The target is the PTS system mannose-specific EIIAB component: MIGLVLITHGTLSQVLVETVSMIMGPQTDLTAITFSARESVETLRQKALDAIAPYRENGCLVMTDVLGGSATNICVELLKTDNIRVLTGVNLPMVMEAANHRNTTDVTALAQRSRDGAMRGIIDLKAFYEERMAKKKAPTA

Starting antibody Fv, with VH and VL each numbered sequentially: VH: QVQLVQSGAEVKKPGASVKVSCKAFGYTFLVLIIHWVRQAPGQGLEWVGWILISADKAKYAQKFQGRVTMTRDTSISTAYMELSRLRSDDTAVYYCARLKIKGPVLFLDVWGQGTMVTVSS VL: DIQMTQSPSSVSASVGDRVTIACRASQDIRFHLNWYQQRPGKAPQLLIYAAKRLQSGVPSRFSGSGSGTDFTLTINSLQPEDFATYYCQQSPTDATTFGGGTKLEIK

In silico complex, binder last:
């Protein structure tokens, strides 16, 4: 089982796990790691390593918030480890894609699918509908 | 705090159907995942299935596939389990329970009081 | 479906005894194993989750151990309120199953 670990400032990771479960149903091995302003970076590092450890052999996809933030910087050390992949800029489509496909791919392929899913899930809705309306308004004479 | 309150005892004849209700208090009903578990007199716990309230989507144990339907009414914060083509061996207490998600694990932390369903001629 | 086998089906013990209850899964469930306590006439209550973590409010005389396929619930220094039936449960994403139960009776 590929493990999914979300690491974010504040409670964003917890809210994302809860939201995925509300949309997709119960998910095991989907862990939220939070980081409050009162916590040290070393406390965050230990929480992250403990959450990842069960998945080192079979693979872990880590999803963090901002590039260059504490969560992401802790995970840079993990890039030397095979079977651990890290994506930044987590959003709901990213987590949903990872949860849907983690049993059908290896962690390298899962990371790529999840990144692509995250990007596909961001649509400028006005531009999207204007393009569709333009196609409908250009009928043949 | 979530509380689950179930409908009262039912007596049914073989071949009939029963619909047990489970009303939720304390939290937003749409965020709940409700499991149904039954227990025949003097016997162990048997999982029947779960319902994802927000999506009106359910998963059933293979033993009950084709005979059980789980639904909900969000306007009154109530989940339902309906079991059809009842047999005498369906006599049991039927529980609803809330699924709690904690880190990588899932468990049933809040249980309803149980509903006795008796199937006899 | 994953089958969960509990042993023994019943055990007689005295207050103060140490009791061990076993649960075996038909395939590897890693740490996804929960224990429930059911007192007569009551709904089950969560006791232990993730094989070995105590639920809030559960006395420290309860402990869980094991991983993979073999799991154990231990009660140290048995108290009168511990006479109940105990169930293990595997808790995967899609489906779940319970063990057959172990009834703990007063000797």
């Amino acid at each position: 089982m590929i493990g999914l670990v979300l690491i974010t400032h504040g409670t964003l990771s917890q809210v994302l796990v809860e939201t995925v479960s509300m949309i997709m149903g119960p998910q095991t091995d989907l862990t939220a790691i939070t980081f409050s302003a009162r916590e040290s970076v070393e406390t965050l590092r230990q929480k992250a390593l403990d959450a990842i450890a069960p998945y080192r052999e079979n693979g872990c996809l880590v999803m963090t918030d901002v590039l260059g933030g504490s969560a992401t910087n802790i995970c840079v050390e993990l890039l030397k480890t095979d079977n651990i992949r890290v994506l930044t800029g987590v959003n709901l489509p990213m987590v949903m894609e990872a949860a849907n496909h983690r049993n059908t791919t290896d962690v390298t392929a899962l990371a790529q699918r999840s990144r692509d899913g995250a990007m596909r899930g961001i649509i400028d809705l006005k531009a999207f509908y204007e393009e569709r309306m333009a196609k409908k308004k250009a009928p043949t004479a | 705090q979530v509380q689950l309150v179930q409908s009262g005892a039912e007596v049914k004849k073989p071949g009939a159907s029963v619909k047990v209700s489970c009303k939720a208090f304390g939290y937003t009903f749409l965020v709940l995942i409700i499991h149904w578990v039954r227990q025949a007199p003097g016997q162990g716990l048997e999982w029947v299935g779960w319902i994802l309230i927000s999506a009106d989507k359910a998963k059933y144990a293979q033993k009950f596939q084709g005979r059980v339907t789980m639904t909900r009414d969000t306007s009154i914060s109530t989940a339902y389990m309906e079991l059809s083509r009842l047999r005498s061996d369906d006599t049991a207490v039927y529980y609803c329970a809330r699924l709690k998600i904690k880190g990588p694990v899932l468990f049933l932390d809040v249980w309803g009081q149980g509903t006795m369903v008796t199937v006899s001629s | 479906d994953i089958q969960m086998t509990q042993s023994p089906s019943s055990v007689s013990a005295s207050v103060g005894d140490r009791v061990t209850i076993a649960c075996r899964a038909s395939q590897d469930i890693r740490f996804h194993l929960n224990w429930y306590q059911q007192r007569p006439g009551k709904a089950p209550q969560l006791l232990i989750y993730a094989a070995k973590r105590l639920q809030s409010g559960v006395p420290s005389r309860f402990s869980g151990s094991g991983s993979g396929t073999d799991f154990t619930l231990t009660i140290n220094s048995l108290q009168p309120e511990d006479f109940a039936t105990y169930y293990c449960q595997q808790s995967p994403t899609d489906a779940t199953t319970f063990g057959g139960g172990t009834k703990l009776e007063i000797k």

All structures and binding outcomes described here were computed, not measured in the laboratory.

## Variant 1: VL 91

Mutating VL serine 91 to threonine was predicted to strengthen binding greatly, and this variant became the parent sequence. The starting design had no reliable bound structure for comparison. Thr91, in CDR-L3, only grazed target Thr28, too little to explain the gain.

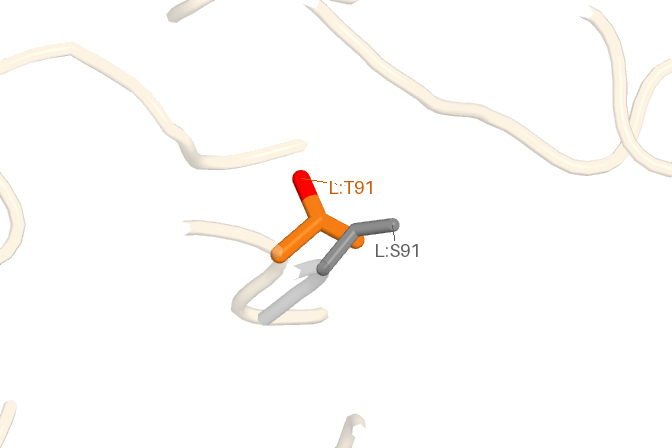
VL serine 91 to threonine, with the old side chain gray and the new one orange; target residues, blue in close-ups, are too distant to appear. These views use one predicted model apiece and draw its polar contacts as dashes; only those that persist from model to model count as bonds in the text.

## Variant 2: VH 30 and VL 31

Combining VH leucine 30 to phenylalanine with VL phenylalanine 31 to tryptophan scored below the parent sequence. VH position 30 lost its packing on target Glu18, while VL position 31 traded packing on target Pro54 for glancing contact with Asp29 and Tyr55. VH Val31 also lost target Ser21 and Met22. The larger rings may have fitted poorly.

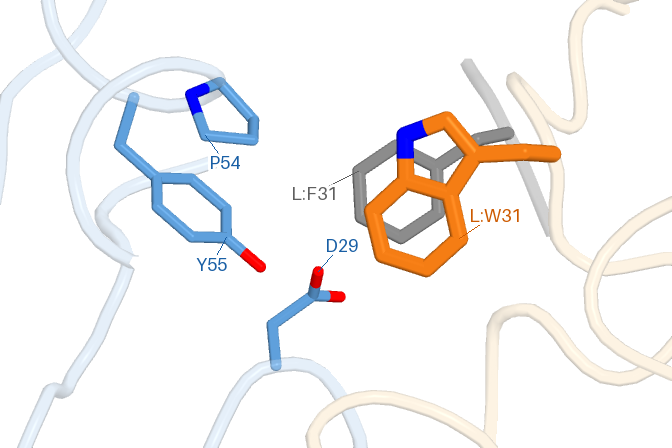
VL phenylalanine 31 to tryptophan, with target Asp29, Pro54 and Tyr55.

## Variant 3: VH 52 and 54

With VH leucine 52 to valine and serine 54 to asparagine, computed binding went up, and both CDR-H2 mutations were kept. Position 52 still packed against target Met22, and position 54 still brushed it. Elsewhere, VH Leu32, Trp50 and Lys57 gained packing on target Glu18, Gly25 and Ile23, respectively, while VH Val31 and Ile101 lost contacts. The pair apparently let the interface resettle.

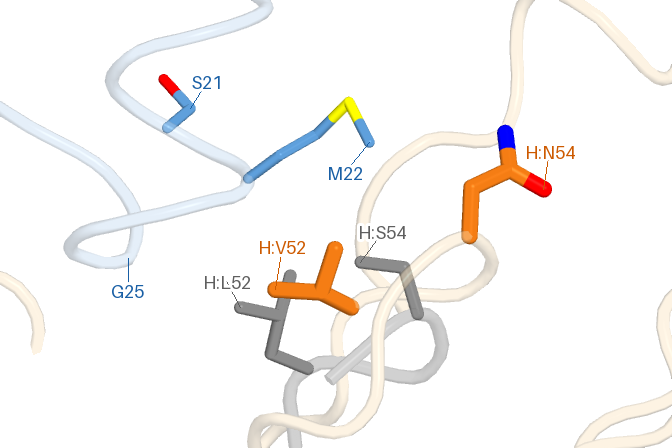
VH leucine 52 to valine and serine 54 to asparagine, with target Ser21, Met22 and Gly25.

## Variant 4: VH 33 and 57

VH isoleucine 33 to leucine and lysine 57 to alanine were together expected to reduce affinity sharply. Ile33 had rested on target Pro26, and Lys57 on target Ile23 and Met24; the variant could not be placed reliably. Altered branching, the loss of lysine's long hydrocarbon stem, or both may have been responsible.

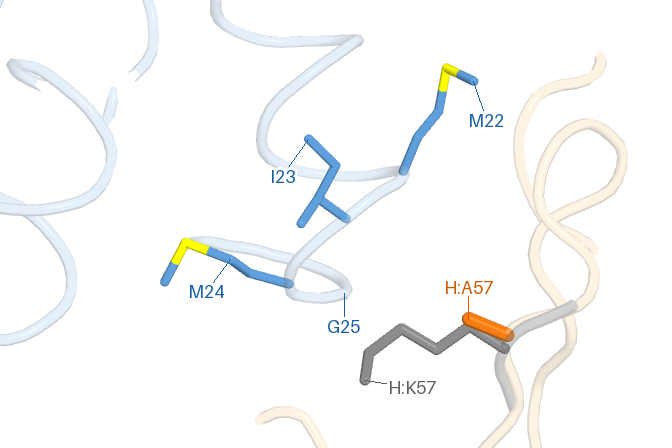
VH lysine 57 to alanine, with target Met22, Ile23, Met24 and Gly25.

## Variant 5: VH 52

Changing VH valine 52 to tryptophan made the antibody far less likely to bind, by the model. Valine had packed against target Met22, but tryptophan yielded no dependable complex. Its indole ring was probably too large for the space.

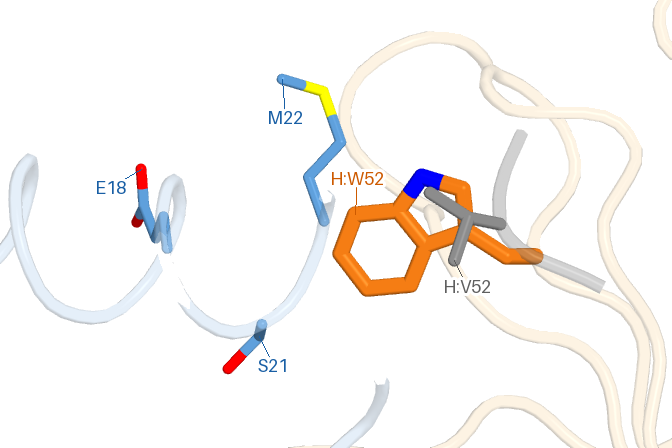
VH valine 52 to tryptophan, with target Glu18, Ser21 and Met22.

## Variant 6: VH 103 and 106

In CDR-H3, VH glycine 103 to leucine with leucine 106 to isoleucine scored far below the parent sequence. Gly103 had skimmed target Leu30 and Thr31, and Leu106 had packed on target Pro26 and Thr28. No convincing binding arrangement remained, perhaps because added bulk or different branching distorted the loop.

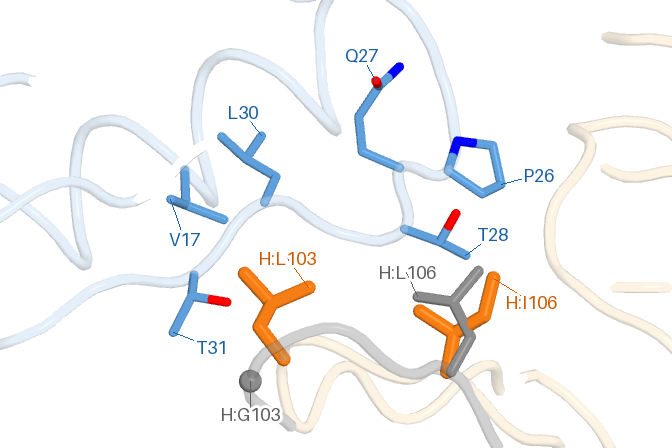
VH glycine 103 to leucine and leucine 106 to isoleucine, with target Pro26, Thr28, Leu30 and Thr31.

## Variant 7: VH 54

VH asparagine 54 to glutamine was predicted to weaken binding. The longer amide made fuller contact with target Met22, but VH Leu32 lost target Glu18, and VH Lys57 lost target Ile23 and Met24. Those losses seemingly outweighed the local gain.

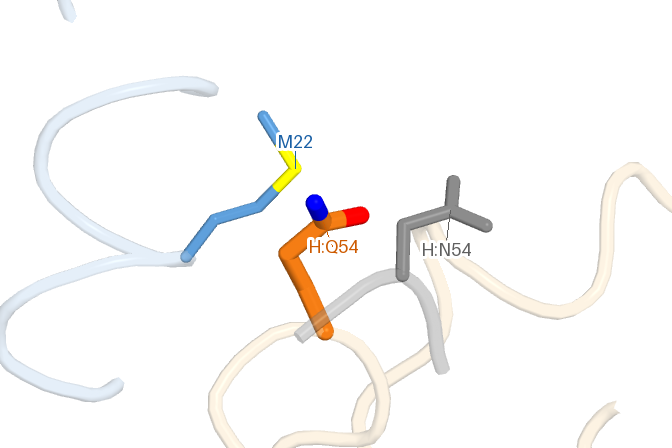
VH asparagine 54 to glutamine, beside target Met22.

## Variant 8: VH 30 and 32

VH leucine 30 to glycine and leucine 32 to asparagine were together expected to enhance affinity, and both entered the parent sequence. Gly30 lightly touched target Glu18, whereas Leu30 had by then no stable contact; position 32 gave up its packing on that glutamate. VH Val31 regained target Ser21 and Met22, suggesting that smaller neighbors let it settle against the helix.

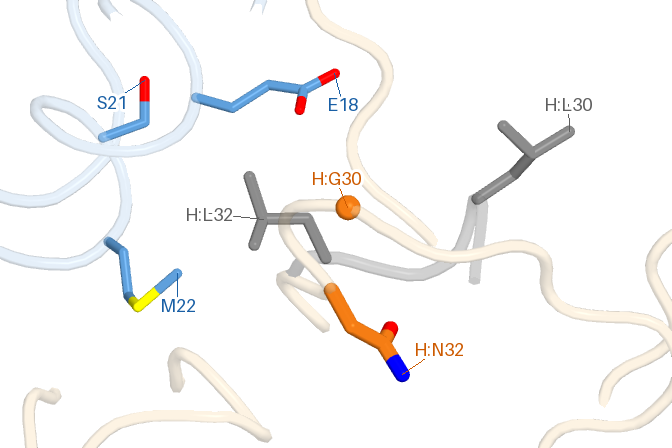
VH leucine 30 to glycine and leucine 32 to asparagine, with target Glu18, Ser21 and Met22.

## Variant 9: VH 29 and 32

VH phenylalanine 29 to serine, with asparagine 32 back to leucine, scored above the parent sequence and replaced it. Neither CDR-H1 position steadily contacted the target before or after, so the contacts left this gain unexplained.

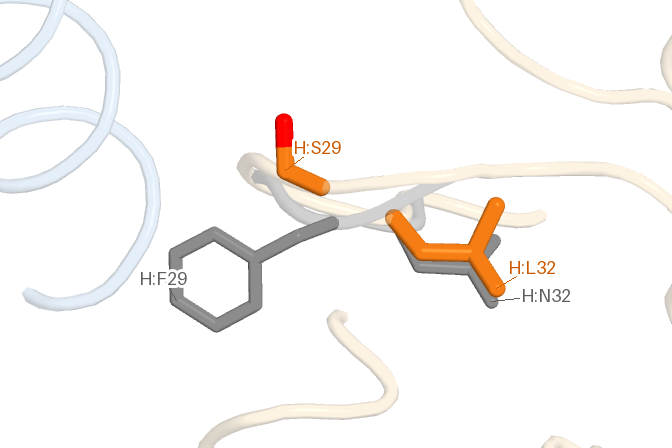
VH phenylalanine 29 to serine and asparagine 32 to leucine, with no target residue near enough to draw.

## Variant 10: VH 54 and VL 31

After VH asparagine 54 to phenylalanine and VL phenylalanine 31 to valine, computed binding went down. VH Asn54 had come to pack on target Met22, which phenylalanine merely grazed. VL Val31 lost the light contact with target Asp29 and Tyr55. Either loss could have contributed.

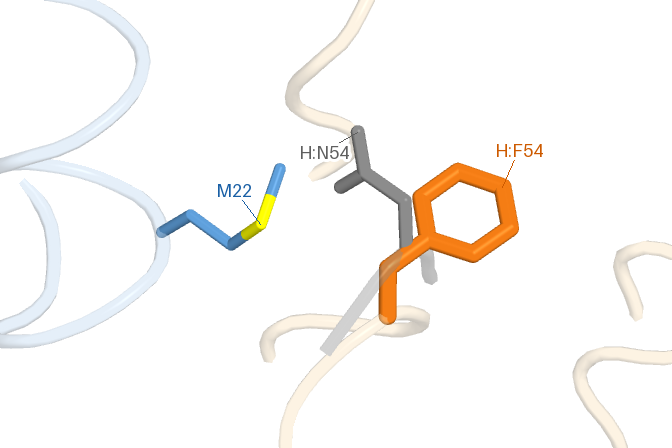
VH asparagine 54 to phenylalanine, beside target Met22.

## Variant 11: VH 52 and VL 31

Pairing VH valine 52 to tyrosine with VL phenylalanine 31 to tryptophan was predicted to weaken binding greatly. VH Tyr52 packed on target Ser21 as well as Met22 and hydrogen-bonded to their backbone, and VL Trp31 made firmer contact with target Tyr55. However, VH Asn54 lost its packing on Met22. As in variant 5, a large ring may have crowded CDR-H2, although its effect was not isolated here.

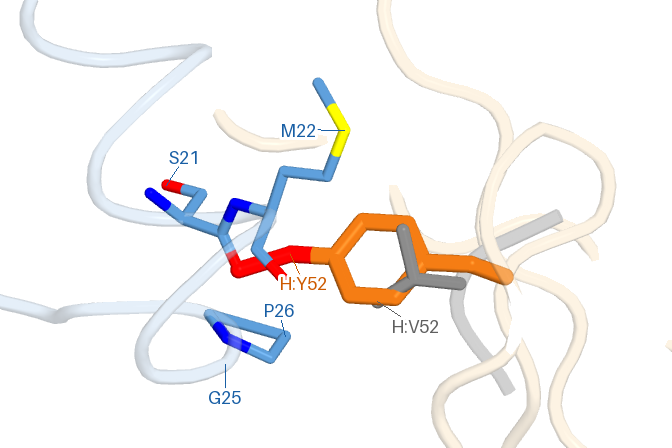
VH valine 52 to tyrosine, with target Ser21, Met22, Gly25 and Pro26.

## Variant 12: VH 106

VH leucine 106 to serine was expected to reduce affinity. Leucine had spanned target Pro26, Gln27 and Thr28, whereas serine just reached Thr28. The small polar side chain presumably could not replace the nonpolar packing on this loop.

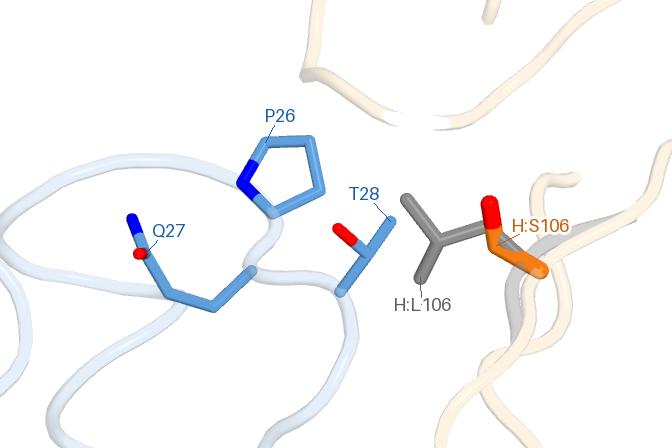
VH leucine 106 to serine, with target Pro26, Gln27 and Thr28.

## Variant 13: VH 99 and VL 30

With VH leucine 99 to phenylalanine and VL arginine 30 to glutamine, computed binding fell steeply. VH position 99 stayed against target Pro26. VL Arg30 had packed on target Met1 and formed a salt bridge with Asp29, but neutral glutamine only brushed them. Losing the charge pair was a plausible cause, though the bulkier Phe99 may also have mattered.

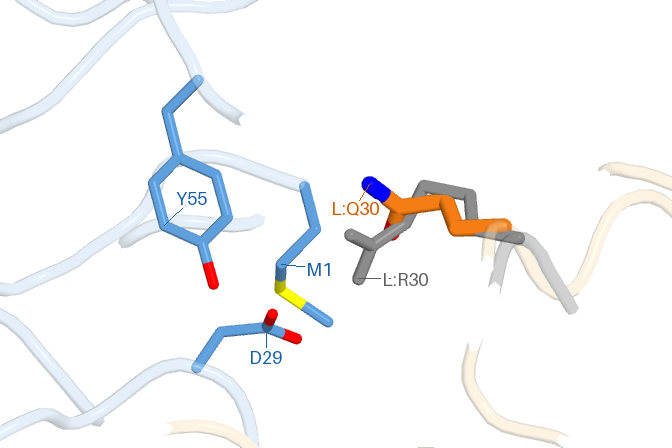
VL arginine 30 to glutamine, with target Met1, Asp29 and Tyr55.

## Variant 14: VH 54

VH asparagine 54 to aspartate scored about level with the parent sequence, which was retained. These similarly shaped residues both packed on target Met22, suggesting that size mattered more than charge here.

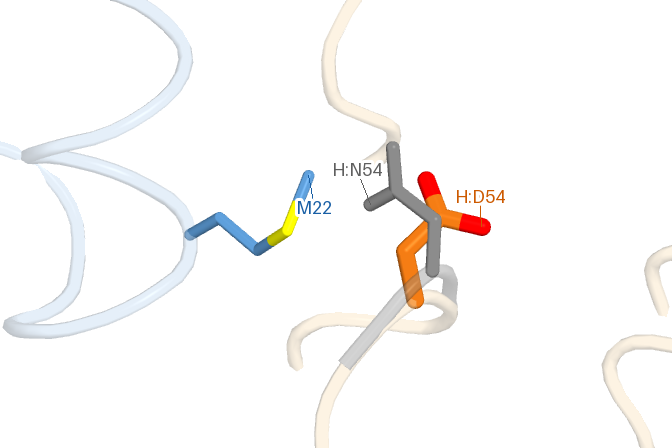
VH asparagine 54 to aspartate, beside target Met22.

## Variant 15: VH 103 and VL 31

VH glycine 103 to leucine with VL phenylalanine 31 to arginine was much less likely to bind, by the model. VH Leu103 still skimmed target Leu30 but not Thr31. VL Arg31 packed on target Pro54 and hydrogen-bonded to Tyr55, while VH Ile101 and Lys102 gained target Glu18 and Gln14. These contacts did not explain the decline. Both variants containing Leu103 fared badly, hinting that CDR-H3 needed glycine's flexibility, but neither tested it alone.

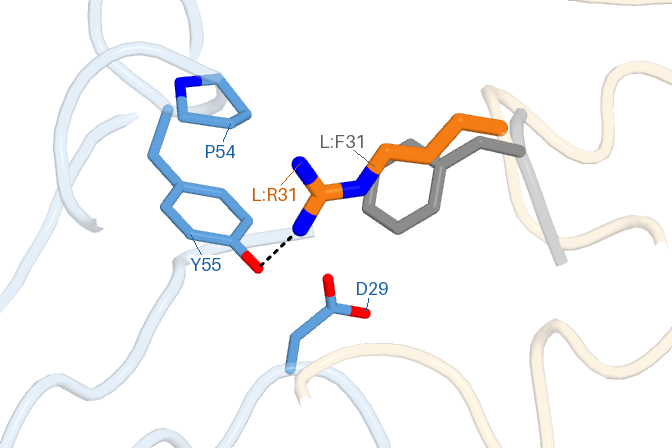
VL phenylalanine 31 to arginine, with target Asp29, Pro54 and Tyr55.

## Variant 16: VH 50

VH tryptophan 50 to lysine was predicted to weaken binding severely. The indole had lain against target Gly25 and Pro26, and without it no reliable complex emerged. A flexible, charged chain was probably a poor substitute for that broad, flat surface.

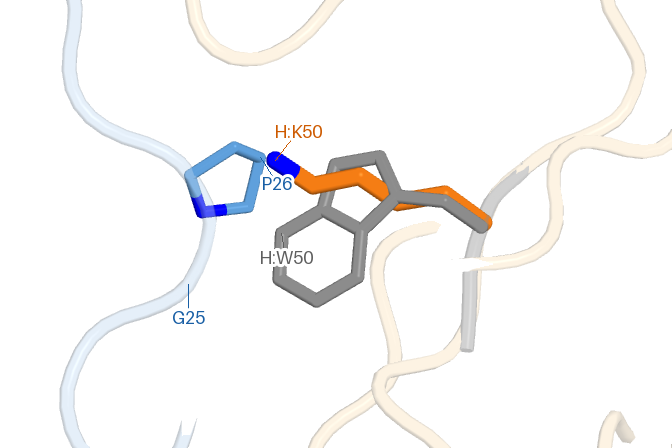
VH tryptophan 50 to lysine, laid onto the parent sequence's pose, with target Gly25 and Pro26.

## What the predictions favored

Variant 9 ranked best overall, with computed binding far above that of the starting design: VH: QVQLVQSGAEVKKPGASVKVSCKAFGYTSGVLIIHWVRQAPGQGLEWVGWIVINADKAKYAQKFQGRVTMTRDTSISTAYMELSRLRSDDTAVYYCARLKIKGPVLFLDVWGQGTMVTVSS VL: DIQMTQSPSSVSASVGDRVTIACRASQDIRFHLNWYQQRPGKAPQLLIYAAKRLQSGVPSRFSGSGSGTDFTLTINSLQPEDFATYYCQQTPTDATTFGGGTKLEIK

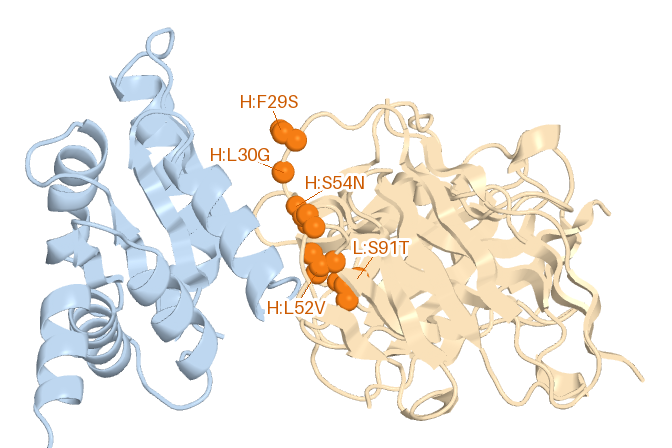
The final complex, with the target pale blue, the antibody pale orange and side chains that differ from the start as orange spheres.

This design carried VL Thr91 and VH Ser29, Gly30, Val52 and Asn54, and its interface was modelled with confidence.

On the target loop from Gly25 to Asp29, the predictions favored nonpolar packing around Pro26, supplied by aromatic VH Trp50 and aliphatic VH Ile33, Leu99 and Leu106. Target Asp29 took polar partners: a salt bridge from VL Arg30, a hydrogen bond from VL His32 and a backbone hydrogen bond with VH Pro104. On the adjoining helix, they favored compact side chains around target Met22, namely VH Val31, Val52, Ala55 and Asn54 (or aspartate), with the long VH Lys57 reaching target Met24.

They disfavored large rings at VH 52, glutamine at VH 54, lysine at VH 50 and serine at VH 106. Paired mutations also argued, less conclusively, against replacing VL Arg30, VL Phe31 or VH Gly103. Larger side chains sometimes added contacts, yet computed binding favored preserving the fit of the surrounding residues.